# Binder changes at the surface of a NO VEIN C-terminal domain protein

The binder covers a largely helical face of its target, Protein NO VEIN C-terminal domain-containing protein, where methionines and other nonpolar side chains lie among charged residues and polar loops.

Target sequence: MKSVSFEIPTEQLNKLLEMYPNKGKNSDVGNIAVMVAELYFKSLDPDSIFTRGSIDLQVTSKGRTENYEIKGTEDADIAWAKLKVSSRQCYDELVAGMILIRVTNIRNAKVILHFMKYGEDFTMVEEPRWSIKKVSNK

Starting 77-residue minibinder: NEEEEEEEEEEEEEDEEEEEEEEEELRNGGKGASPFRIAFIMLRMLARRIAKRNGFSFKELQALQQFLASILMELWQ

In silico complex, binder last:
């Protein structure tokens, strides 16, 4: 597992906190995490190009394109118990080798980006649960 | 711990509530909000309008909103 400490410039941190002010709100946490990852990649290559869609983040830098799943947390550690796969598409991509970036300590100037690979750094297990469904046309 | 499907549903519900609050904030002339916050809200509302016109899914709306937020971060002085 590669873990990188990254310090967010004060101006950019203030913008992020003004855009996404709600502590503990999943959408705010996720939005900050993606934008922090973008800032990190820009710090490595200012000419980085980002694309978003069904993939959380696609980064094109120096003629190479890589896809990433981004998972943020306000916790200082990885918080493994909170780390979930959100869709079957995401699961398939991670198994196929897509990198998971866990961004910890968000909302602070110093964050940590943990680059994780399926099989090397994590595994995934099914969590069986019962969904309640409307009865089909009877 | 949150369930995957419940988490996604919660995000959509949070977005609907946030939309209502943002519309009210703009209607009141942005009282107490910075120019940056107002610009951000306006871009989020623009994204919702584009998504509605083009039949975007919620995931596609989120992607557009993140793109516009990234542009605002870069260009705002």
């Amino acid at each position: 597992m590669k873990s990188v400490s990254f310090e967010i410039p004060t101006e950019q941190l203030n913008k992020l906190l003004e855009m996404y002010p709600n502590k503990g709100k999943n959408s705010d946490v996720g939005n900050i995490a993606v934008m922090v990852a973008e800032l990190y990649f820009k710090s490595l290559d200012p000419d980085s190009i980002f694309t978003r869609g069904s993939i959380d983040l696609q980064v094109t830098s120096k003629g190479r394109t890589e896809n990433y799943e981004i998972k943020g947390t306000e916790d200082a550690d990885i918080a493994w118990a909170k780390l979930k796969v959100s869709s079957r598409q995401c699961y398939d991509e991670l198994v196929a080798g897509m990198i998971l970036i866990r961004v910890t300590n968000i909302r602070n100037a110093k964050v940590i980006l943990h680059f994780m690979k399926y099989g090397e750094d994590f595994t995934m297990v099914e969590e069986p649960r019962w969904s309640i469904k409307k009865v089909s046309n009877k | 711990n949150e369930e995957e499907e419940e988490e996604e549903e919660e995000e959509e519900e949070e977005d609907e509530e946030e939309e209502e609050e943002e519309e009210e904030e703009l209607r009141n002339g942005g009282k107490g909000a910075s120019p940056f916050r107002i610009a951000f809200i306006m871009l989020r509302m623009l994204a919702r309008r584009i998504a509605k016109r083009n039949g975007f899914s919620f995931k596609e709306l989120q992607a557009l909103q993140q793109f516009l937020a990234s542009i605002l971060m870069e260009l705002w002085q």

All structures and outcomes here are computed, with no confirmation by experiment.

At the start, binder helices 2 and 3 lie around target M19 and M35, while the glutamate-rich helix 1 reaches target K25. Each mutant is made from the template, the best design so far. Residues belong to the binder unless labelled as the target's.

## E3L, I41A and M73F

Benchmarked against the template, this mutant ranks lower for predicted binding. Neither L3 nor A41 makes steady contact. On helix 3, F73 keeps the methionine's neighbours and adds target L39, but the binder shifts, and its E19 replaces E14 at target K25 and S27. The rigid ring may be hard to accommodate, although its effect is not isolated.

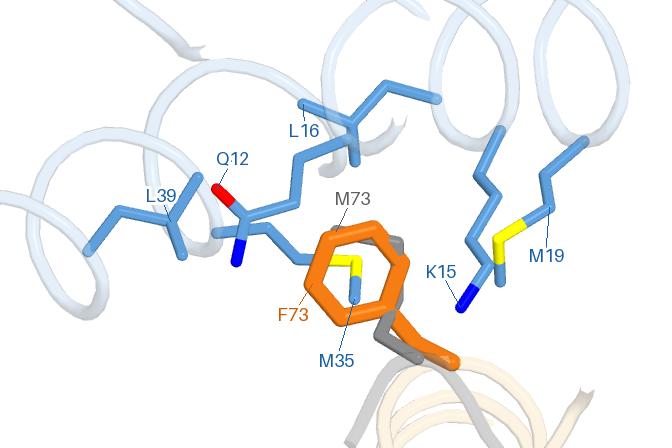
M73F beside target K15, M19, M35 and L39, with the old side chain gray, the new one orange and target residues blue. Throughout, dashed lines are the polar contacts of just the one model drawn; the discussion ignores those that don't recur across predictions.

## E7M, E18D and M73L

Grafting these changes onto the template improves its predicted grip. M7 rests against target S86, where glutamate had no lasting contact. The shorter D18 keeps the salt bridge to target K25 without the close approach to target D28, plausibly easing repulsion. L73 trades target Q12 and M19 for L39 while staying against target K15, L16 and M35. Salt bridges also form from E2 and E6 to target K133 and R129, respectively. All three changes enter the template.

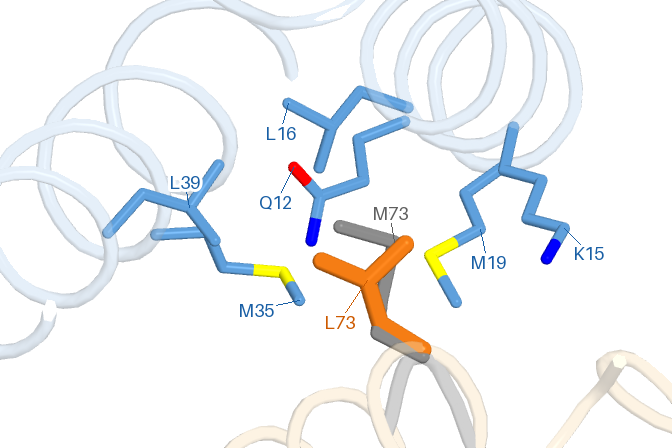
M73L among target K15, L16, M35 and L39.

## E14Q, F40H and Q66L

The computed verdict on this trio is a loss. Q14 lets go of target K25 and S27. H40 keeps the ring contacts with target M19 and Y20 and adds a hydrogen bond to the target backbone, while L66 exchanges a hydrogen bond to target N31 for packing against target N31 and V34. Removing an acid beside a target lysine may outweigh those additions.

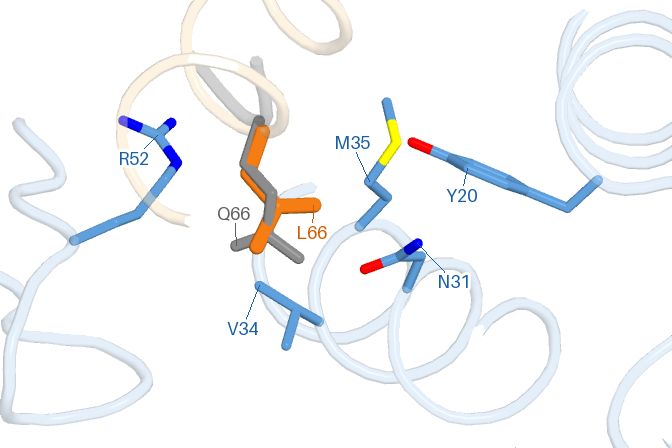
Q66L near target N31, V34 and R52.

## E2R, M7L and R37Q

With these changes, the modelled interaction is undermined. Reversing the charge at position 2 breaks the salt bridge to target K133, while L7 still meets target S86. On helix 2, Q37 stays against target E18 but lacks arginine's hydrogen bonds to the backbone of target E18 and M19. Either lost polar link could account for the decline.

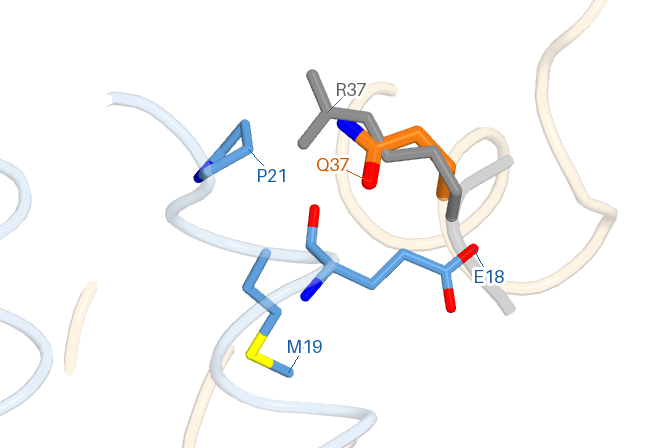
R37Q beside target E18, M19 and P21.

## D18G, F40Y, A63E and A69W

In the prediction, this set seems to hurt binding severely. The mutant cannot be placed reliably, so its contacts are unknown. In the template, the small A69 sits against target M19 and M35, where tryptophan probably lacks room. Glycine at position 18 also removes an acid paired with target K25 and may destabilize helix 1.

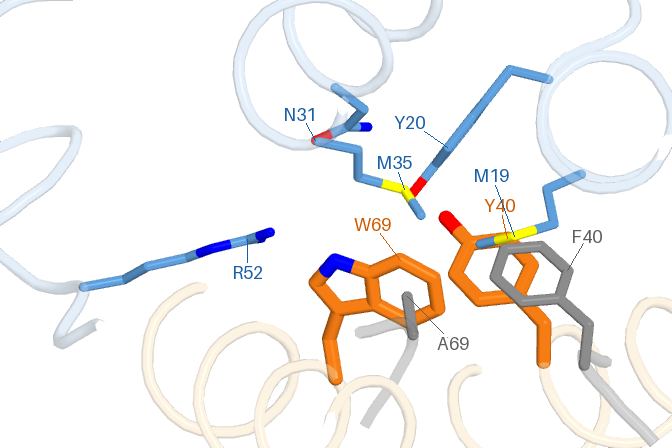
A69W and F40Y with target M19, Y20 and M35.

## A69I, L72M and Q77D

Compared with the template, this mutant ranks far lower for predicted binding. I69 and M72 only graze the methionine patch that their predecessors packed against. Helix 3 also loses contacts with target N31, E38 and R52, as though the bulkier I69 were propping it away. D77 gains a salt bridge to target K15 but sits near the like charge of target E11.

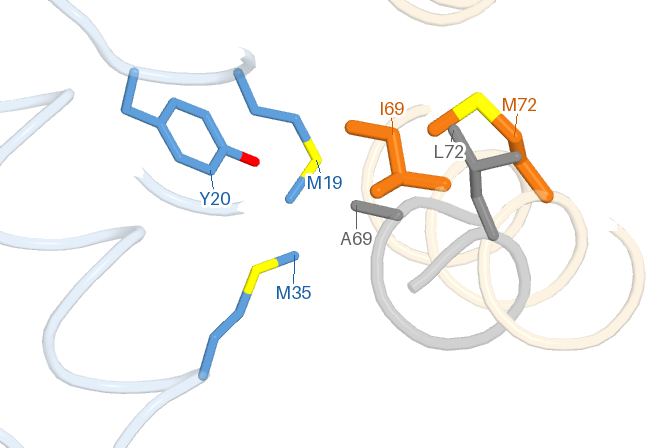
A69I and L72M near target M19, Y20 and M35.

## E2M, S34T, F40H and A69M

Adding these changes greatly loosens the template's predicted grip. M2 touches target K133 without the former salt bridge, T34 preserves the hydrogen bond to target E18, and H40 loses target Y20. M69 has the same partners as alanine. These modest differences do not explain so large a drop, though crowding at position 69 is again possible.

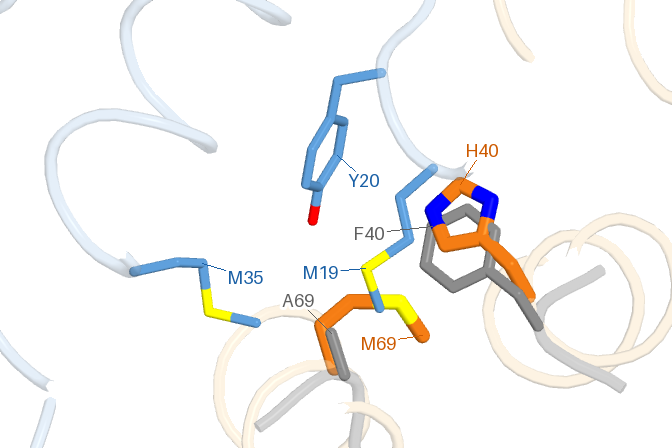
A69M and F40H beside target M19, Y20 and M35.

## E4D, R37S, F40R and L73I

For this combination, the computed verdict is a large loss. D4 leaves target S87, S37 falls short of the backbone that arginine bonded to, and R40 bonds to the backbone of target M19 but loses target Y20. I73 gives up target L16 and L39, and S70 loses its hydrogen bonds. Isoleucine branches closer to the backbone than leucine, which may seat helix 3 less well.

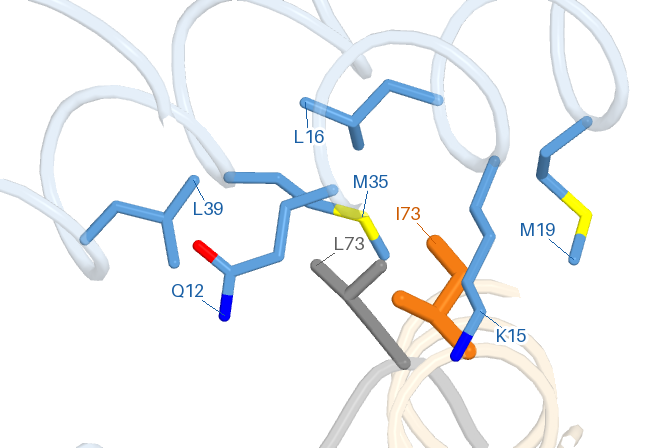
L73I among target L16, M19, M35 and L39.

## E14K, S34A, F40V and L73V

These changes badly undermine the modelled interaction, leaving no dependable placement. Judging from the template, K14 brings a positive charge toward target K25, and A34 lacks the hydroxyl that bonds to target E18. Both valines shorten side chains covering the nonpolar patch, so several supports probably fail together.

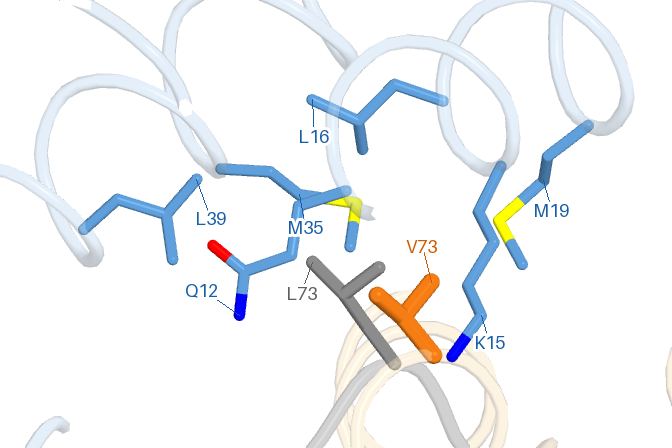
L73V with target K15, L16, M35 and L39.

## E2P, R37I and L72A

This trio looks very harmful to predicted binding. P2 loses the salt bridge to target K133, and I37 touches target E18 and M19 but cannot hydrogen-bond through its side chain. A72 no longer reaches target M19, and A69 loses that contact too, suggesting that the methionine is less well enclosed.

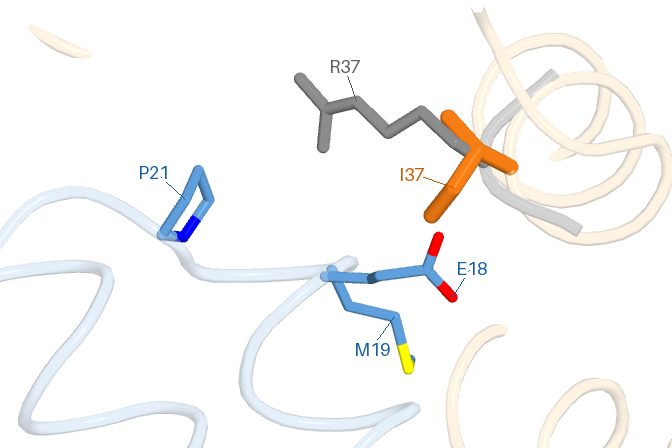
R37I near target E18, M19 and P21.

## E4Y, S70R and W76Q

Set against the template, this mutant ranks lower for predicted binding. Y4 adds packing and a backbone hydrogen bond at target R88. R70 replaces serine's hydrogen bonds to target E38 and R52 with a salt bridge to the former and contact with target F50. Q76 only brushes target K15, which tryptophan both covered and bonded to. The new contacts apparently do not repay those lost.

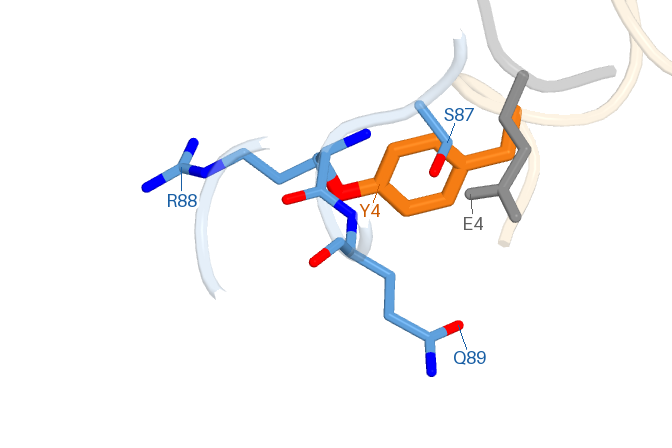
E4Y beside target S87, R88 and Q89.

## F40L, F67Y, S70R and W76Q

Grafted onto the template, these changes loosen its predicted grip. L40 retains target M19 and Y20, while Y67 loses phenylalanine's faint contact with target R52. Again R70 pairs with target E38 and Q76 scarcely reaches target K15. The repetition casts suspicion on S70R and W76Q without separating them.

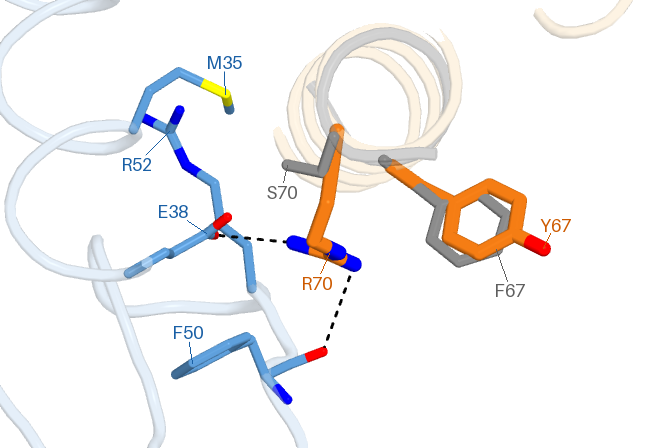
S70R and F67Y near target E38, F50 and R52.

## E6W, A63E, A69V and W76A

The computed result for this set is a large loss, and no trustworthy arrangement emerges. W6 removes the acid paired with target R129, and A76 removes the ring lying on target K15. E63 and V69 enlarge alanines that face the target, which may keep helix 3 from approaching closely.

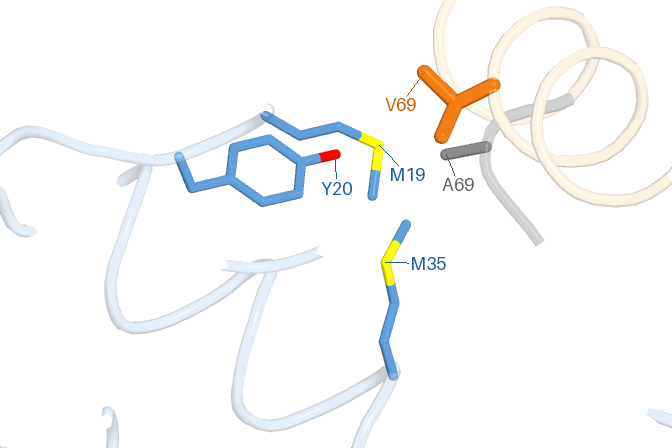
A69V with target M19, Y20 and M35.

## S34D, F36T, L73A and E74Y

Under these changes, the modelled interaction is greatly weakened, and the binder's position is uncertain. In the template's geometry, D34 would face another acid, target E18, while T36 and A73 would strip packing from around target K15. Y74 also removes a negative charge. The damage cannot be assigned to any one change.

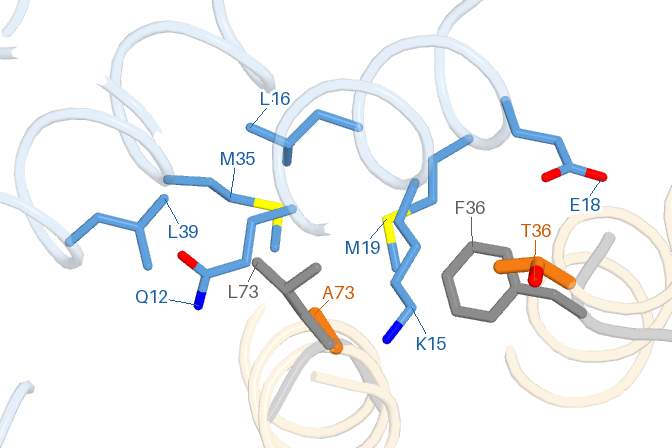
L73A and F36T laid onto the template's pose, with target K15, E18, M19 and M35.

## E6F, D18F and L72F

These three phenylalanines seem to hurt predicted binding. F6 and F18 stay against target R129 and K25, respectively, but forfeit the salt bridges, suggesting that acids suit these basic partners better. F72, though larger than leucine, hardly meets target M19.

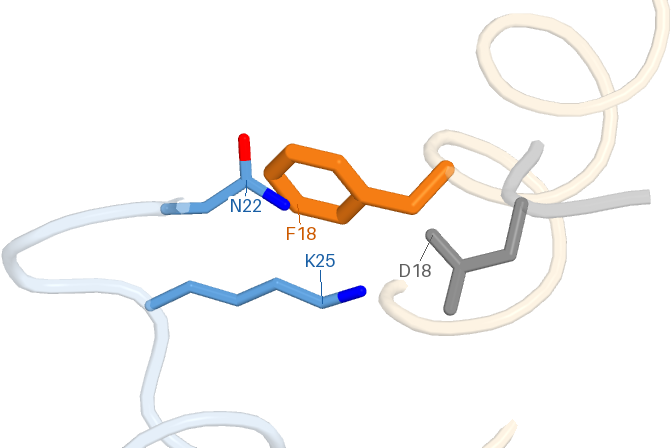
D18F beside target N22 and K25.

## E14V, F40I and A63F

Relative to the template, this mutant ranks far lower for predicted binding. Its placement is unreliable, so only the old contacts offer clues. V14 cannot reproduce the side-chain hydrogen bond to target S27, I40 removes the flat ring against target M19 and Y20, and F63 may crowd target R52.

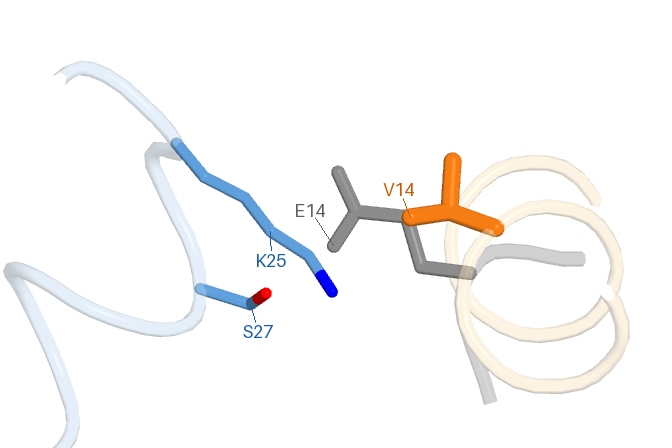
E14V with target K25 and S27.

## F36L, F40H, Q66L and F67S

Introducing these changes improves the template's predicted grip. L36 keeps phenylalanine's contacts with target K15, E18 and M19. H40 preserves ring packing and adds a hydrogen bond to the backbone of target M19. L66 swaps a hydrogen bond for packing along target N31, V34 and R52, and S67 bonds to that arginine, which F67 only skimmed.

F40H and Q66L also appear in the losing mutant with E14Q, so their company evidently matters: keeping E14, or adding L36 or S67, could make the difference. All four changes enter the template.

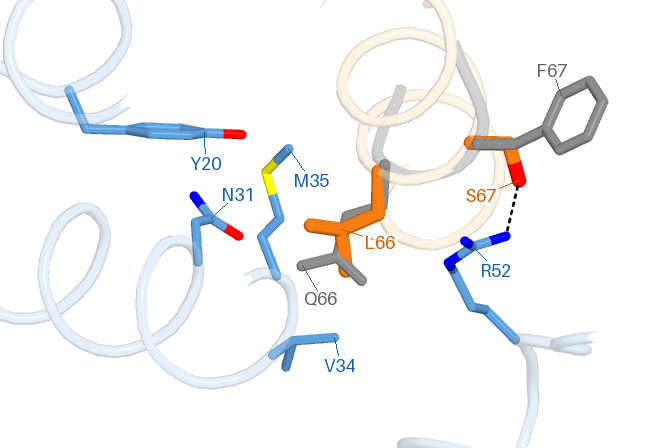
Q66L and F67S near target N31, V34 and R52.

## E2Q, M7Y, S34Y and S67Y

The computed verdict on this set is roughly neutral. Q2 loses the salt bridge to target K133, and Y34 and Y67 give up hydrogen bonds to target E18 and R52. In return, Y7 adds contact with target R129, E14 bonds to target S27, and the L36 backbone bonds to target E18. Gains and losses may cancel, and the template stays as it is.

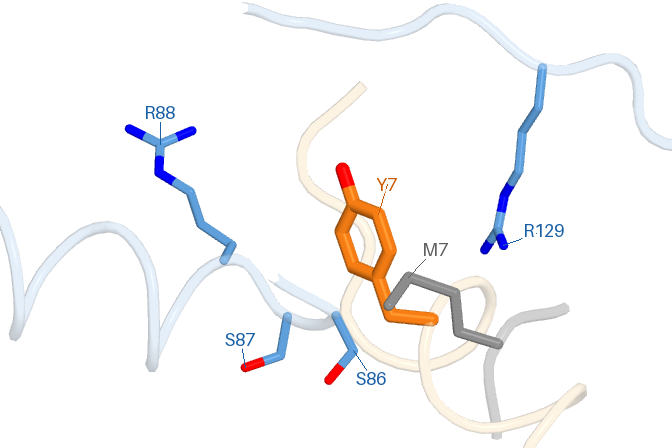
M7Y beside target S86 and R129.

## The final design and what the target wants

The best design carries E7M, E18D, F36L, F40H, Q66L, F67S and M73L. It ranks far above the start for predicted binding, with a confidently modelled interface.

Final sequence: NEEEEEMEEEEEEEDEEDEEEEEEELRNGGKGASPLRIAHIMLRMLARRIAKRNGFSFKELQALQLSLASILLELWQ

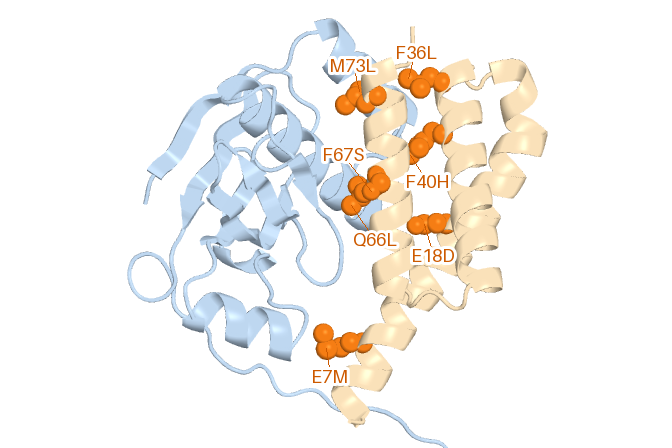
The final complex, with the target pale blue, the binder pale orange and side chains that differ from the start as orange spheres.

Because every mutant combines changes, preferences at single positions are inferences. The predictions favor closely fitted nonpolar side chains around target M19 and M35: leucine at 36, 72 and 73, with L66 alongside on target V34. Position 69 appears to need alanine, since every mutant that enlarges it fares far worse. At 73, phenylalanine accompanies a loss, and isoleucine, valine and alanine accompany large ones.

Around this core, the predictions favor R37 and H40 bonding to the backbone of target M19, W76 covering target K15, a small A63 against target R52, and S70 bonding to target E38 and R52. The serines at 34 and 67 supply hydrogen bonds but appear replaceable. On helix 1, the favored pattern is an uncharged, fairly large residue at 7 against target S86, with acids facing target lysines and arginines. In the final model, E2 pairs with target K133, E10 with target R129, and D18 and E21 with target K25.

The predictions argue against adding bulk at 63, 69 or 70, replacing R37 or W76, shortening L72 or L73, and removing the acids at 14 and 18.